# Designing a minibinder for the transcriptional regulator Xre

The target is the HTH-type transcriptional regulator Xre from Clostridia.

Target sequence: MVDFGNTLKTLRLYNKMTQAQLAQKLGLTKSVISAYENGLRLPSYDILIHIAKIFKVTTDYLLNVETPNNIDLSGLSAAEKEALLKLIQAMKQKRLCNSEEHY

Starting binder sequence: SKAALHAARKAALMRFLMSLYKEQFLKELSSKIKEIDKEEDDEDEKDAAANAFVDEYEKDAEEYRKEASSTLDELYASQ

Predicted complex (target, then binder):
């Protein structure tokens, strides 16, 4: 269920950071970051909170706890809801077929 | 004003859409990293492969952002 190491590595690489750069931001060594990412160590609560702040995510996200992405749709017009659903459907099409970058 | 209301609504919808887009990509990146980790032994090459995948996402996300922004602009221009 919890794969903190992969989650940490995913966030680091999404942000184009090296292990050394992340270590410097956390006041840790590169080897400690590597241990976290390979599942050999777990961070203290203080380090977990610091990681969440660096990557602008919740600690729930880091611990693979389901966090609903809720928007209050009750205030949207029918036209707004239709446009939103169409854009969400377009998003799924783009993620499934990632071969059309540019002609 | 009506224009200010539409701008605030558009901004909120754009934040939601781009957050959802990012969330879906992060799941794909997580899976891609597991694939790369099986295929490659060199940590620098693993990171380089993942970063190339992120570079592709950044292009796709910008295209999606423009499409979504244009769609919402058209919606609010019709109101």
């Amino acid at each position: 269920m919890v794969d903190f190491g992969n989650t940490l590595k995913t966030l680091r690489l999404y942000n184009k950071m090296t292990q050394a750069q992340l270590a410097q931001k956390l006041g840790l060594t590169k080897s400690v970051i590597s241990a976290y990412e390979n599942g050999l160590r777990l961070p203290s609560y203080d380090i977990l909170i610091h990681i969440a702040k660096i990557f602008k995510v919740t600690t729930d996200y880091l611990l693979n706890v389901e966090t609903p992405n809720n928007i209050d749709l009750s205030g949207l017009s029918a036209a707004e809801k239709e446009a939103l659903l169409k854009l969400i459907q377009a998003m799924k099409q783009k993620r499934l077929c990632n071969s059309e970058e540019h002609y | 004003s009506k224009a200010a209301l539409h701008a605030a609504r558009k901004a909120a919808l754009m934040r939601f859409l781009m957050s959802l887009y990012k969330e879906q990509f992060l799941k794909e990146l997580s899976s891609k990293i597991k694939e790369i980790d099986k295929e490659e032994d060199d940590e620098d090459e693993k990171d380089a492969a993942a970063n190339a995948f992120v570079d592709e996402y950044e292009k796709d996300a910008e295209e999606y952002r423009k499409e979504a922004s244009s769609t919402l602009d058209e919606l609010y221009a019709s109101q």

All structures and outcomes here are computed predictions, and none has been confirmed by experiment.

## Around the target's Lys9 and Leu13

What happens when the binder takes Ala8Arg, Asp37Glu and Asn51Leu together? Ala8 has no steady target contact, Asp37 forms a salt bridge with target Lys9, and Asn51 rests against target Lys16.

Predicted binding is essentially unchanged, so the starting design remains the parent sequence, on which the next variant is built. Arg8 finds no partner, Glu37 keeps the bridge, and Leu51 touches target Leu13 and Lys16. The existing interactions seem largely preserved.

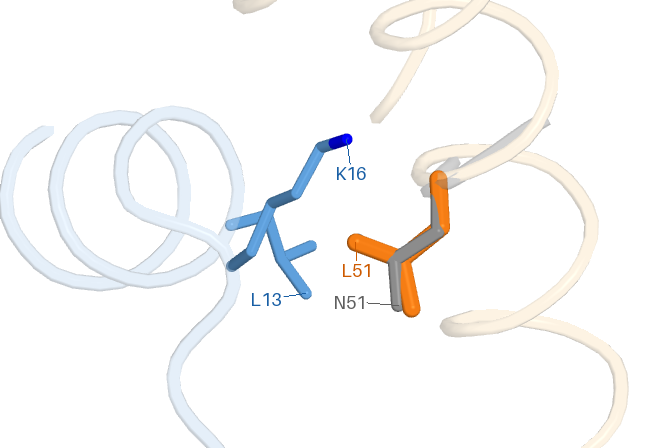
Asn51Leu beside target Leu13 and Lys16, with the old side chain in gray, the new one in orange and target residues in blue. Each close-up shows one of several predicted models, with close polar atoms joined by dashes; some don't hold up in repeat predictions, and the text doesn't count them.

The binder's Ile33 nestles among target Lys9, Thr10 and Leu13. What does Ile33Glu do there?

This variant is predicted to bind far more weakly. Glu33 still touches the lysine and leucine but loses the threonine, and the binder's Lys34 and Glu43 lose their salt bridges. Despite the nearby lysine, the site probably prefers a compact nonpolar side chain, since taking a carboxylate out of water is costly.

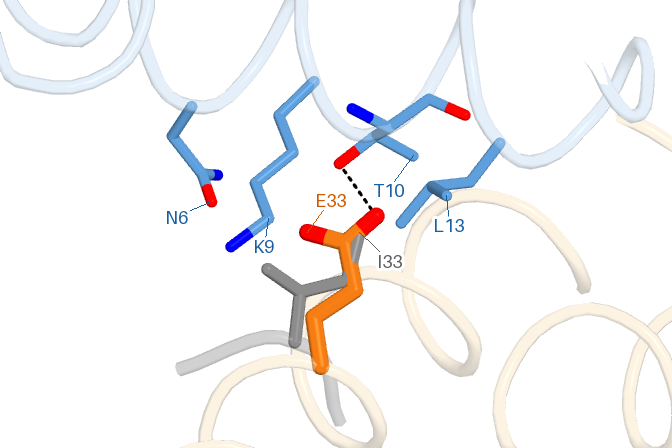
Ile33Glu with target Asn6, Lys9, Thr10 and Leu13.

How about the uncharged Ile33Asn, along with Leu20Ile and Leu75Val? Leu20 lies against target Ile88 and Met91, and Leu75 against target Ala79 and Glu80.

The combination is predicted to impair binding severely. Asn33 trades the isoleucine's packing for a hydrogen bond to target Thr10, Ile20 loses target Ile88, and Val75 keeps both neighbors. Lost nonpolar contact at 33 or 20 is a likely cause, though their shares cannot be separated.

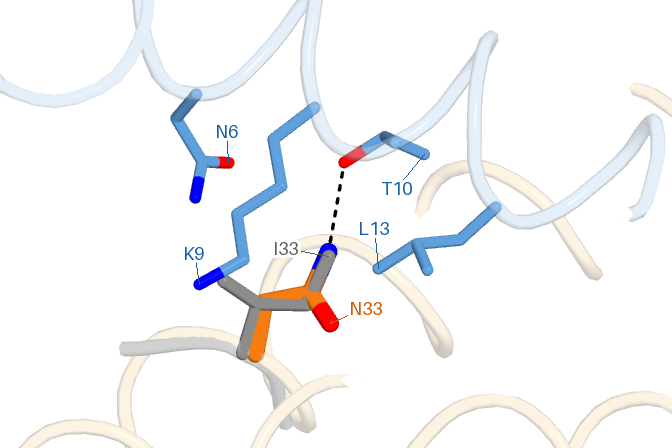
Ile33Asn with target Asn6, Lys9, Thr10 and Leu13.

What follows from removing acidic side chains with Glu28Gln, Asp47Ser and Glu56Ala? Glu28 pairs with target Arg95, Asp47 pairs with target Arg12 and touches target Leu13, and Glu56 has no steady partner.

The result is expected to be a much weaker binder. Both salt bridges disappear: Gln28 moves to target Leu96, while Ser47 only grazes target Leu13. Ala56 stays out of contact. Losing the acidic partners of those arginines plausibly explains the drop.

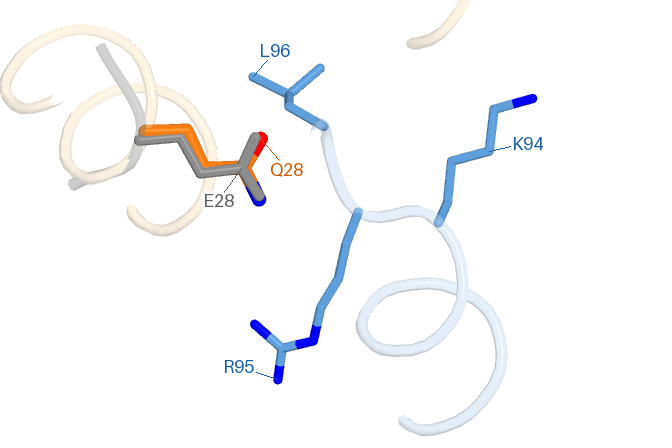
Glu28Gln with target Lys94, Arg95 and Leu96.

## The target's Tyr14 and C-terminal helix

The binder's Phe25 leans on target Tyr14. How does Phe25Gln, which exchanges a ring for an amide, compare?

It makes little difference to predicted binding and is not kept. Gln25 still lies against the tyrosine and now hydrogen-bonds to it, while the binder's Tyr57 loses its own hydrogen bond there. The gain and loss may roughly cancel.

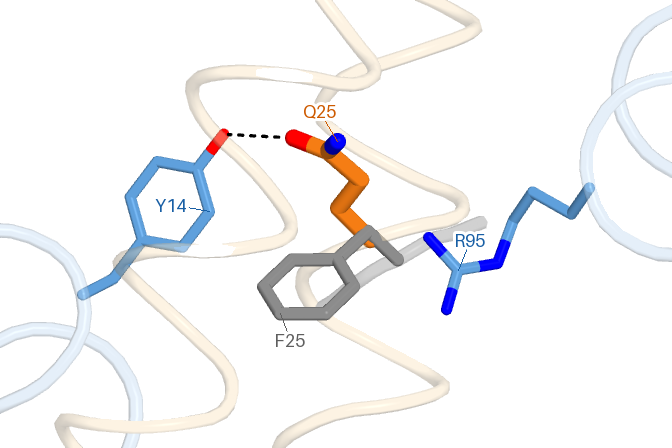
Phe25Gln with target Tyr14 and Arg95.

What is the effect of deleting a hydroxyl with Tyr64Phe? Tyr64 sits against target Leu87 and Met91 and hydrogen-bonds to that leucine's backbone.

The variant is predicted to bind about as well as the parent sequence. Phe64 gives up the hydrogen bond but retains both neighbors, suggesting that the ring does most of the work.

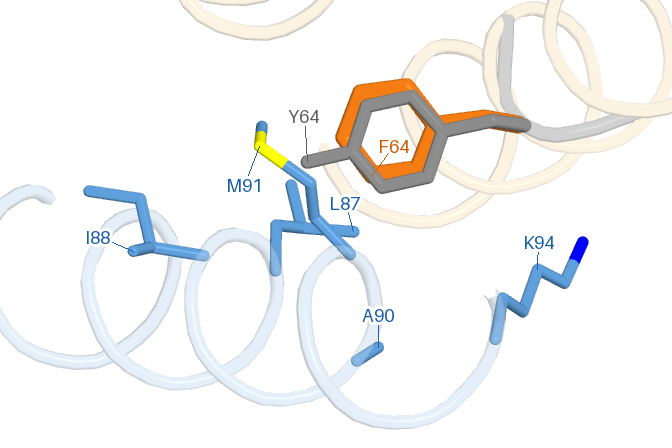
Tyr64Phe with target Leu87, Ile88, Ala90, Met91 and Lys94.

Where do Phe16Val, Ser30Gln and Lys34Gln lead? Phe16 touches target Ile71 and Leu84, Ser30 hydrogen-bonds to target Asn6, and Lys34 touches that asparagine while pairing with target Asp3.

Computed binding stays about level. Val16 keeps only target Ile71, Gln30 rests on target Asn6 without the hydrogen bond, and Gln34 has no salt bridge. These polar links may be worth little in competition with water, but the contacts do not fully explain the tolerance.

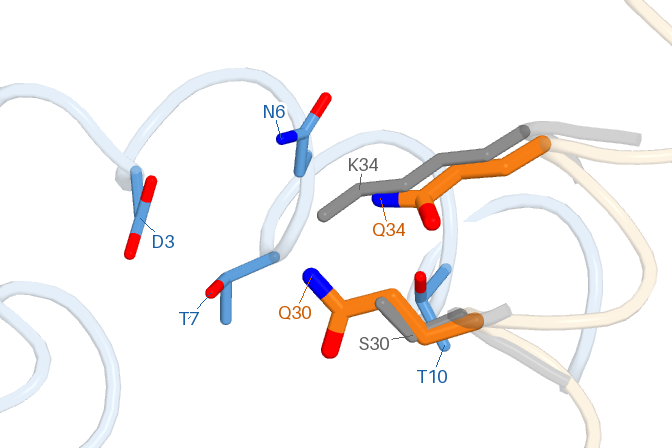
Ser30Gln and Lys34Gln with target Asp3, Asn6, Thr7 and Thr10.

The binder's Leu75 meets target Ala79 and Glu80. What if it grows, through Leu75Trp?

No appreciable change in binding is predicted. Trp75 touches the same residues, so the extra bulk apparently finds nothing more to hold.

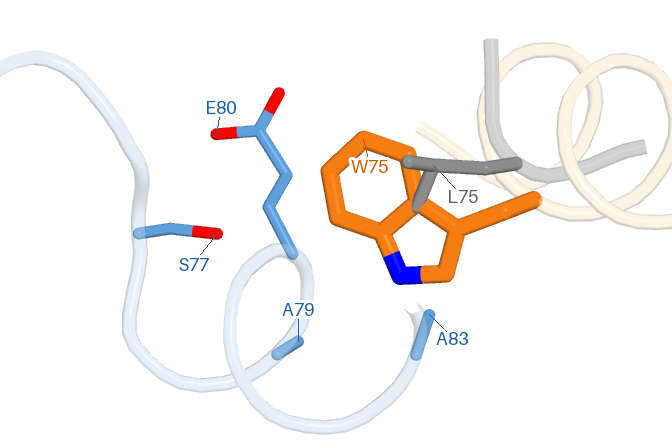
Leu75Trp with target Ser77, Ala79, Glu80 and Ala83.

How do Phe16Leu, Asp37Asn and Leu72Gln fare together? Phe16 contacts target Ile71 and Leu84, Asp37 bridges to target Lys9, and Leu72 touches target Leu87.

Expected binding is about the same, and the parent sequence is still the starting design. Leu16 keeps both partners, Asn37 hydrogen-bonds to the lysine, and Gln72 has no steady target contact. Each replacement could be neutral, or opposing effects could be hiding one another.

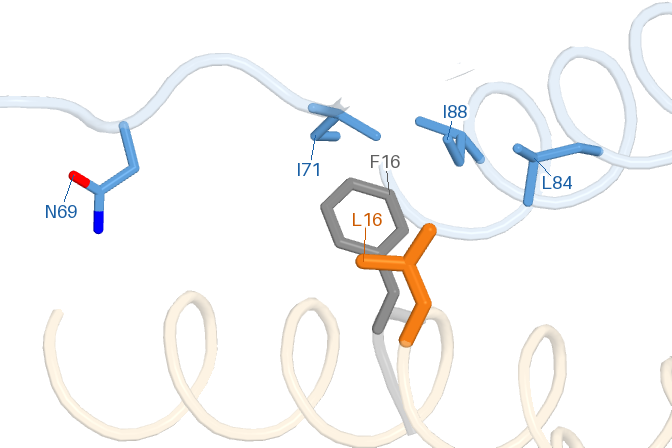
Phe16Leu with target Asn69, Ile71, Leu84 and Ile88.

What about combining Tyr21Phe, Phe25Gln and Lys46Gln? Tyr21 touches target Met91 and Arg95, hydrogen-bonding to the latter. Phe25 lies on target Tyr14, and Lys46 just brushes target Lys9.

This variant is predicted to bind more tightly, and all three replacements enter the parent sequence. Phe21 keeps target Met91, Gln25 hydrogen-bonds to target Tyr14, and Gln46 hydrogen-bonds to target Lys9. The binder's Glu43 leaves that lysine for hydrogen bonds with target Gln19 and Ser34. Removing a positive charge near another may help, but only Phe25Gln has been tried alone, to little effect, so the credit stays with the group.

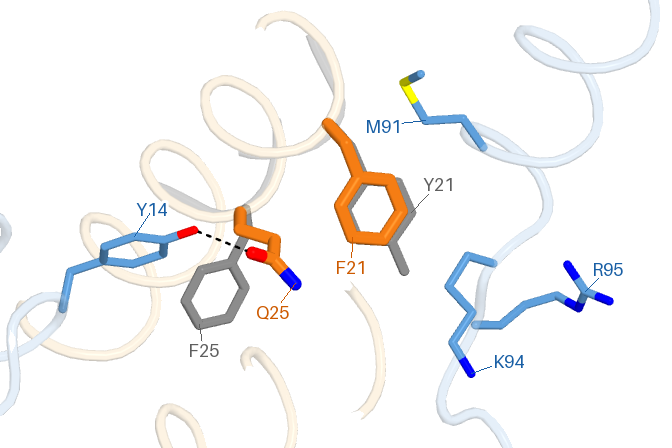
Tyr21Phe and Phe25Gln with target Tyr14, Met91, Lys94 and Arg95.

## The surfaces at target Met91 and Lys9

In the new parent sequence, Gln24 rests on target Met91 and hydrogen-bonds to its backbone. What does Gln24Met bring?

Predicted binding hardly moves. Met24 stays against the methionine without the hydrogen bond, which suggests that the bond is dispensable or that nonpolar contact makes up for it.

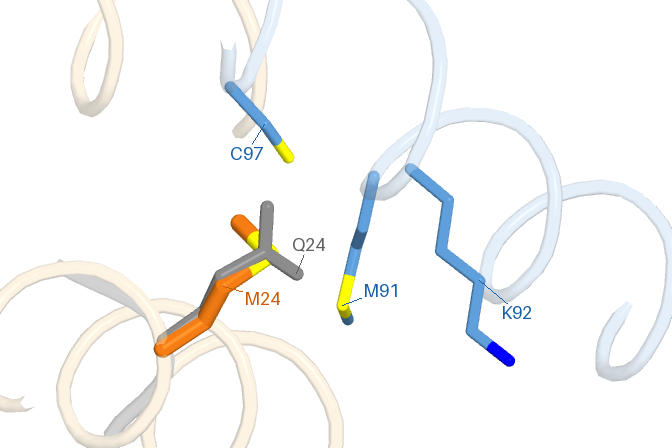
Gln24Met with target Met91, Lys92 and Cys97.

How does the binder respond to Gln25Glu, Asp37Tyr and Leu75Met? Gln25 touches and hydrogen-bonds to target Tyr14, Asp37 pairs with target Lys9, and Leu75 contacts target Ala79 and Glu80.

These replacements are predicted to diminish binding. Glu25 preserves the tyrosine contacts and Met75 adds target Ala83, but Tyr37 leaves the lysine and only skims target Asn38. A poorly placed ring at 37 or a new charge at 25 could be responsible.

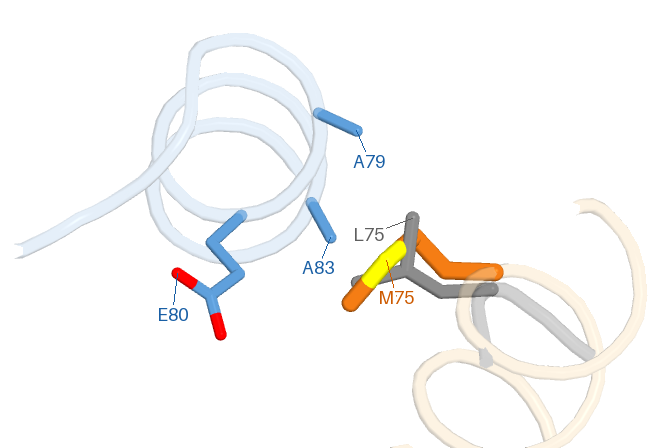
Leu75Met with target Ala79, Glu80 and Ala83.

And if the first helix takes Leu20Asn, Gln24Asn and Asp37Pro? Leu20 lies against target Ile88 and Met91, Gln24 also holds that methionine, and Asp37 bridges to target Lys9.

A weaker binder is expected. Asn20 loses target Ile88, Asn24 shifts to target Arg95, and Pro37 makes no steady contact. Two explanations are plausible: asparagine is a poor match for the nonpolar surface opposite position 20, and proline tends to disturb a helix.

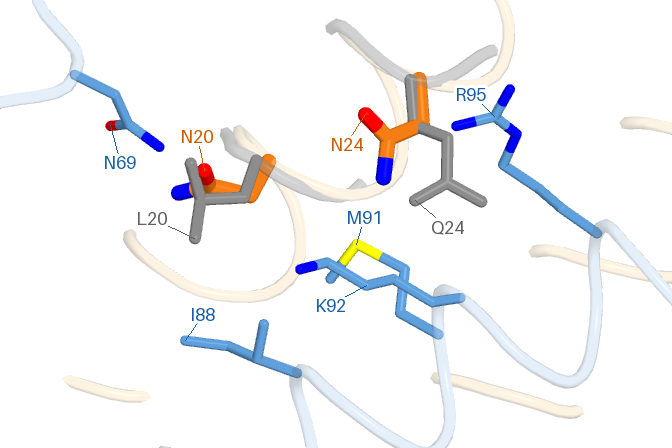
Gln24Asn and Leu20Asn with target Asn69, Ile88, Met91, Lys92 and Arg95.

What comes of Leu13Ser, Gln24Phe and Asp37Met? The binder's Leu13 touches target Leu76, while Gln24 and Asp37 engage target Met91 and Lys9, respectively.

The variant roughly matches the parent sequence in predicted binding. Ser13 loses its partner and merely grazes target Leu84, Phe24 spans target Met91 and Arg95, and Met37 lies along target Lys9. The binder's Asp47 picks up a salt bridge to that lysine, so new contacts may offset the losses.

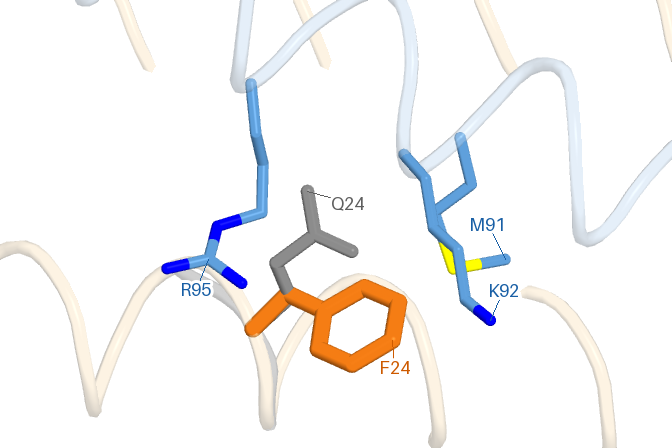
Gln24Phe with target Met91, Lys92 and Arg95.

## The target's nonpolar patches and their charged rims

What should we expect from Phe16Leu, Ile33Tyr and Asp37Asn? Phe16 meets target Ile71 and Leu84, Ile33 sits among target Lys9, Thr10 and Leu13, and Asp37 pairs with the same lysine.

Together they are predicted to impair binding. Leu16 retains its neighbors, but Tyr33 loses the threonine and Asn37 scarcely reaches the lysine. Suspicion falls on Tyr33, since the earlier replacements at 33 also lose the packing against that threonine, although this variant does not isolate it.

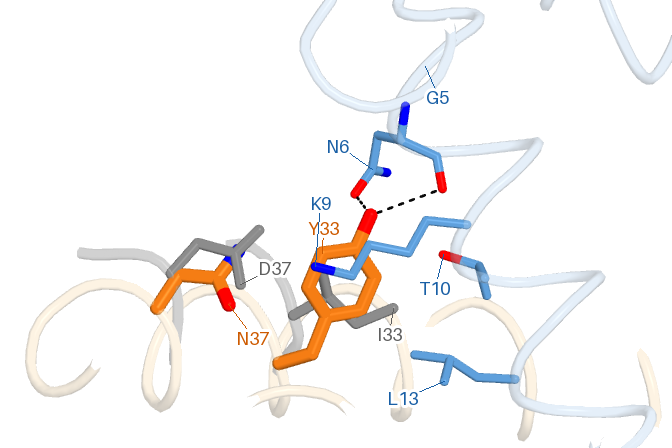
Ile33Tyr and Asp37Asn with target Gly5, Asn6, Lys9, Thr10 and Leu13.

What does Phe16Leu do alone, where the ring lies against target Ile71 and Leu84?

It is predicted to improve binding, and Leu16 joins the parent sequence. The leucine touches the same residues, and the binder's Gln24 gains contact with target Arg95. The contacts offer little explanation; leucine may fit the patch more comfortably or favor the helix. Accompanying replacements may have masked this benefit earlier.

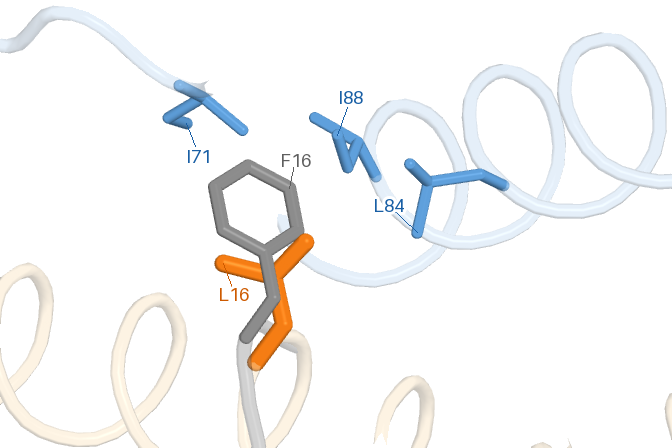
Phe16Leu with target Ile71, Leu84 and Ile88.

How do Asp37Glu, Tyr64Phe and Glu67Leu affect this parent sequence? Asp37 bridges to target Lys9, Tyr64 contacts target Leu87 and Met91 with a hydrogen bond to the leucine's backbone, and Glu67 lightly brushes target Leu87 and Lys94.

Binding is predicted to stay much as it is, and none is kept. Glu37 maintains the bridge and Phe64 the ring contacts. Leu67 settles onto target Leu87 as the binder's Leu72 comes off it, perhaps an even exchange.

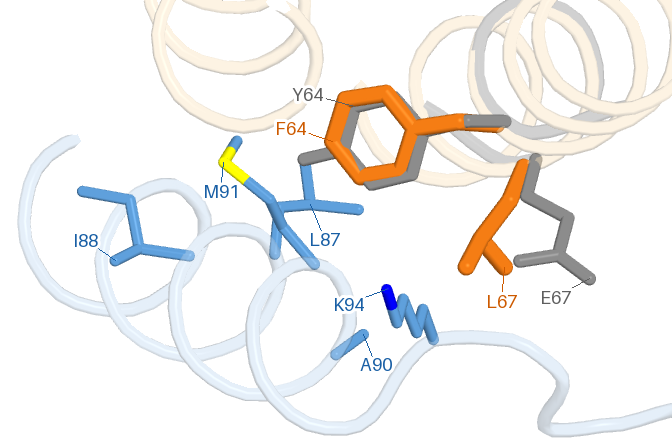
Tyr64Phe and Glu67Leu with target Leu87, Ile88, Ala90, Met91 and Lys94.

What happens when acids become rings, through Glu28Tyr, Asp47His and Glu63Tyr? Glu28 now only skims target Arg95, Asp47 pairs with target Arg12 and touches target Leu13, and Glu63 pairs with target Lys94.

This variant is predicted to bind much more weakly. Tyr28 touches target Lys94, His47 keeps target Leu13, and Tyr63 reaches target Leu96 and Cys97, but the bridges from 47 and 63 are gone. The new packing apparently cannot replace those charge pairs, even though the binder's Glu43 takes up target Arg12.

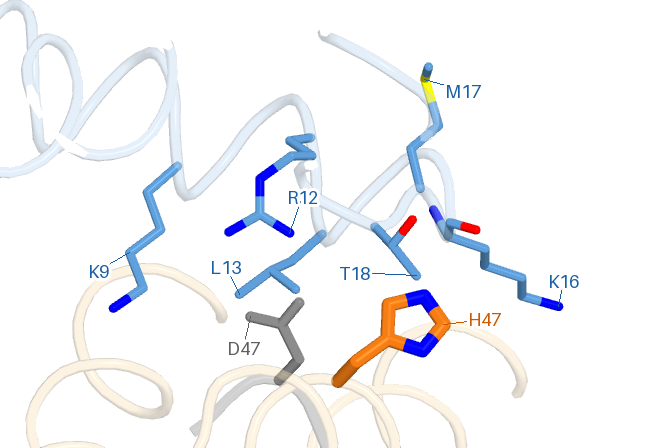
Asp47His with target Lys9, Arg12, Leu13, Lys16, Met17 and Thr18.

## The whole interface

The best design overall carries Phe16Leu, Tyr21Phe, Phe25Gln and Lys46Gln. It is predicted to bind more tightly than the starting design, and its interface is modelled with confidence.

Final binder sequence: SKAALHAARKAALMRLLMSLFKEQQLKELSSKIKEIDKEEDDEDEQDAAANAFVDEYEKDAEEYRKEASSTLDELYASQ

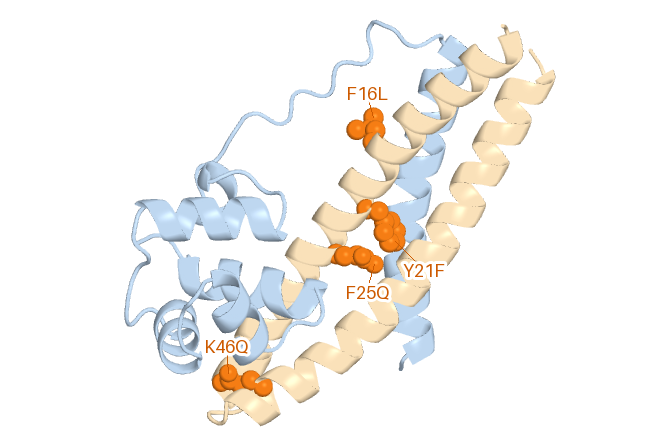
The final complex, with the target in pale blue, the binder in pale orange and side chains that differ from the start as orange spheres.

So what does Xre want from a binder? The predictions favor covering two nonpolar surfaces with well-fitted side chains. On one, the binder's Ile33 sits against target Lys9, Thr10 and Leu13, while its Leu26, Leu29, Val54 and Tyr57 gather around target Tyr14. On the other, the binder's Leu16, Leu17, Leu20, Phe21 and Tyr64 cover target Ile71, Leu84, Leu87, Ile88 and Met91. Leucine is preferred to phenylalanine at 16, and the ring at 64 serves with or without its hydroxyl.

Around these surfaces, the predictions favor acids facing the target's basic residues: binder Asp47 with target Arg12, binder Glu63 with target Lys94 and, though untested by replacement, binder Asp55 and Glu58 with target Lys16. Neutral Gln46 is favored in company with Phe21 and Gln25. Binder positions 24 and 75 accept varied side chains, and 37 can do without its charge.

The predictions argue most clearly against glutamate at 33. On the evidence of combined replacements, they also discourage asparagine or tyrosine there, giving up Leu20, placing proline or tyrosine at 37, and removing Asp47 along with other interface acids.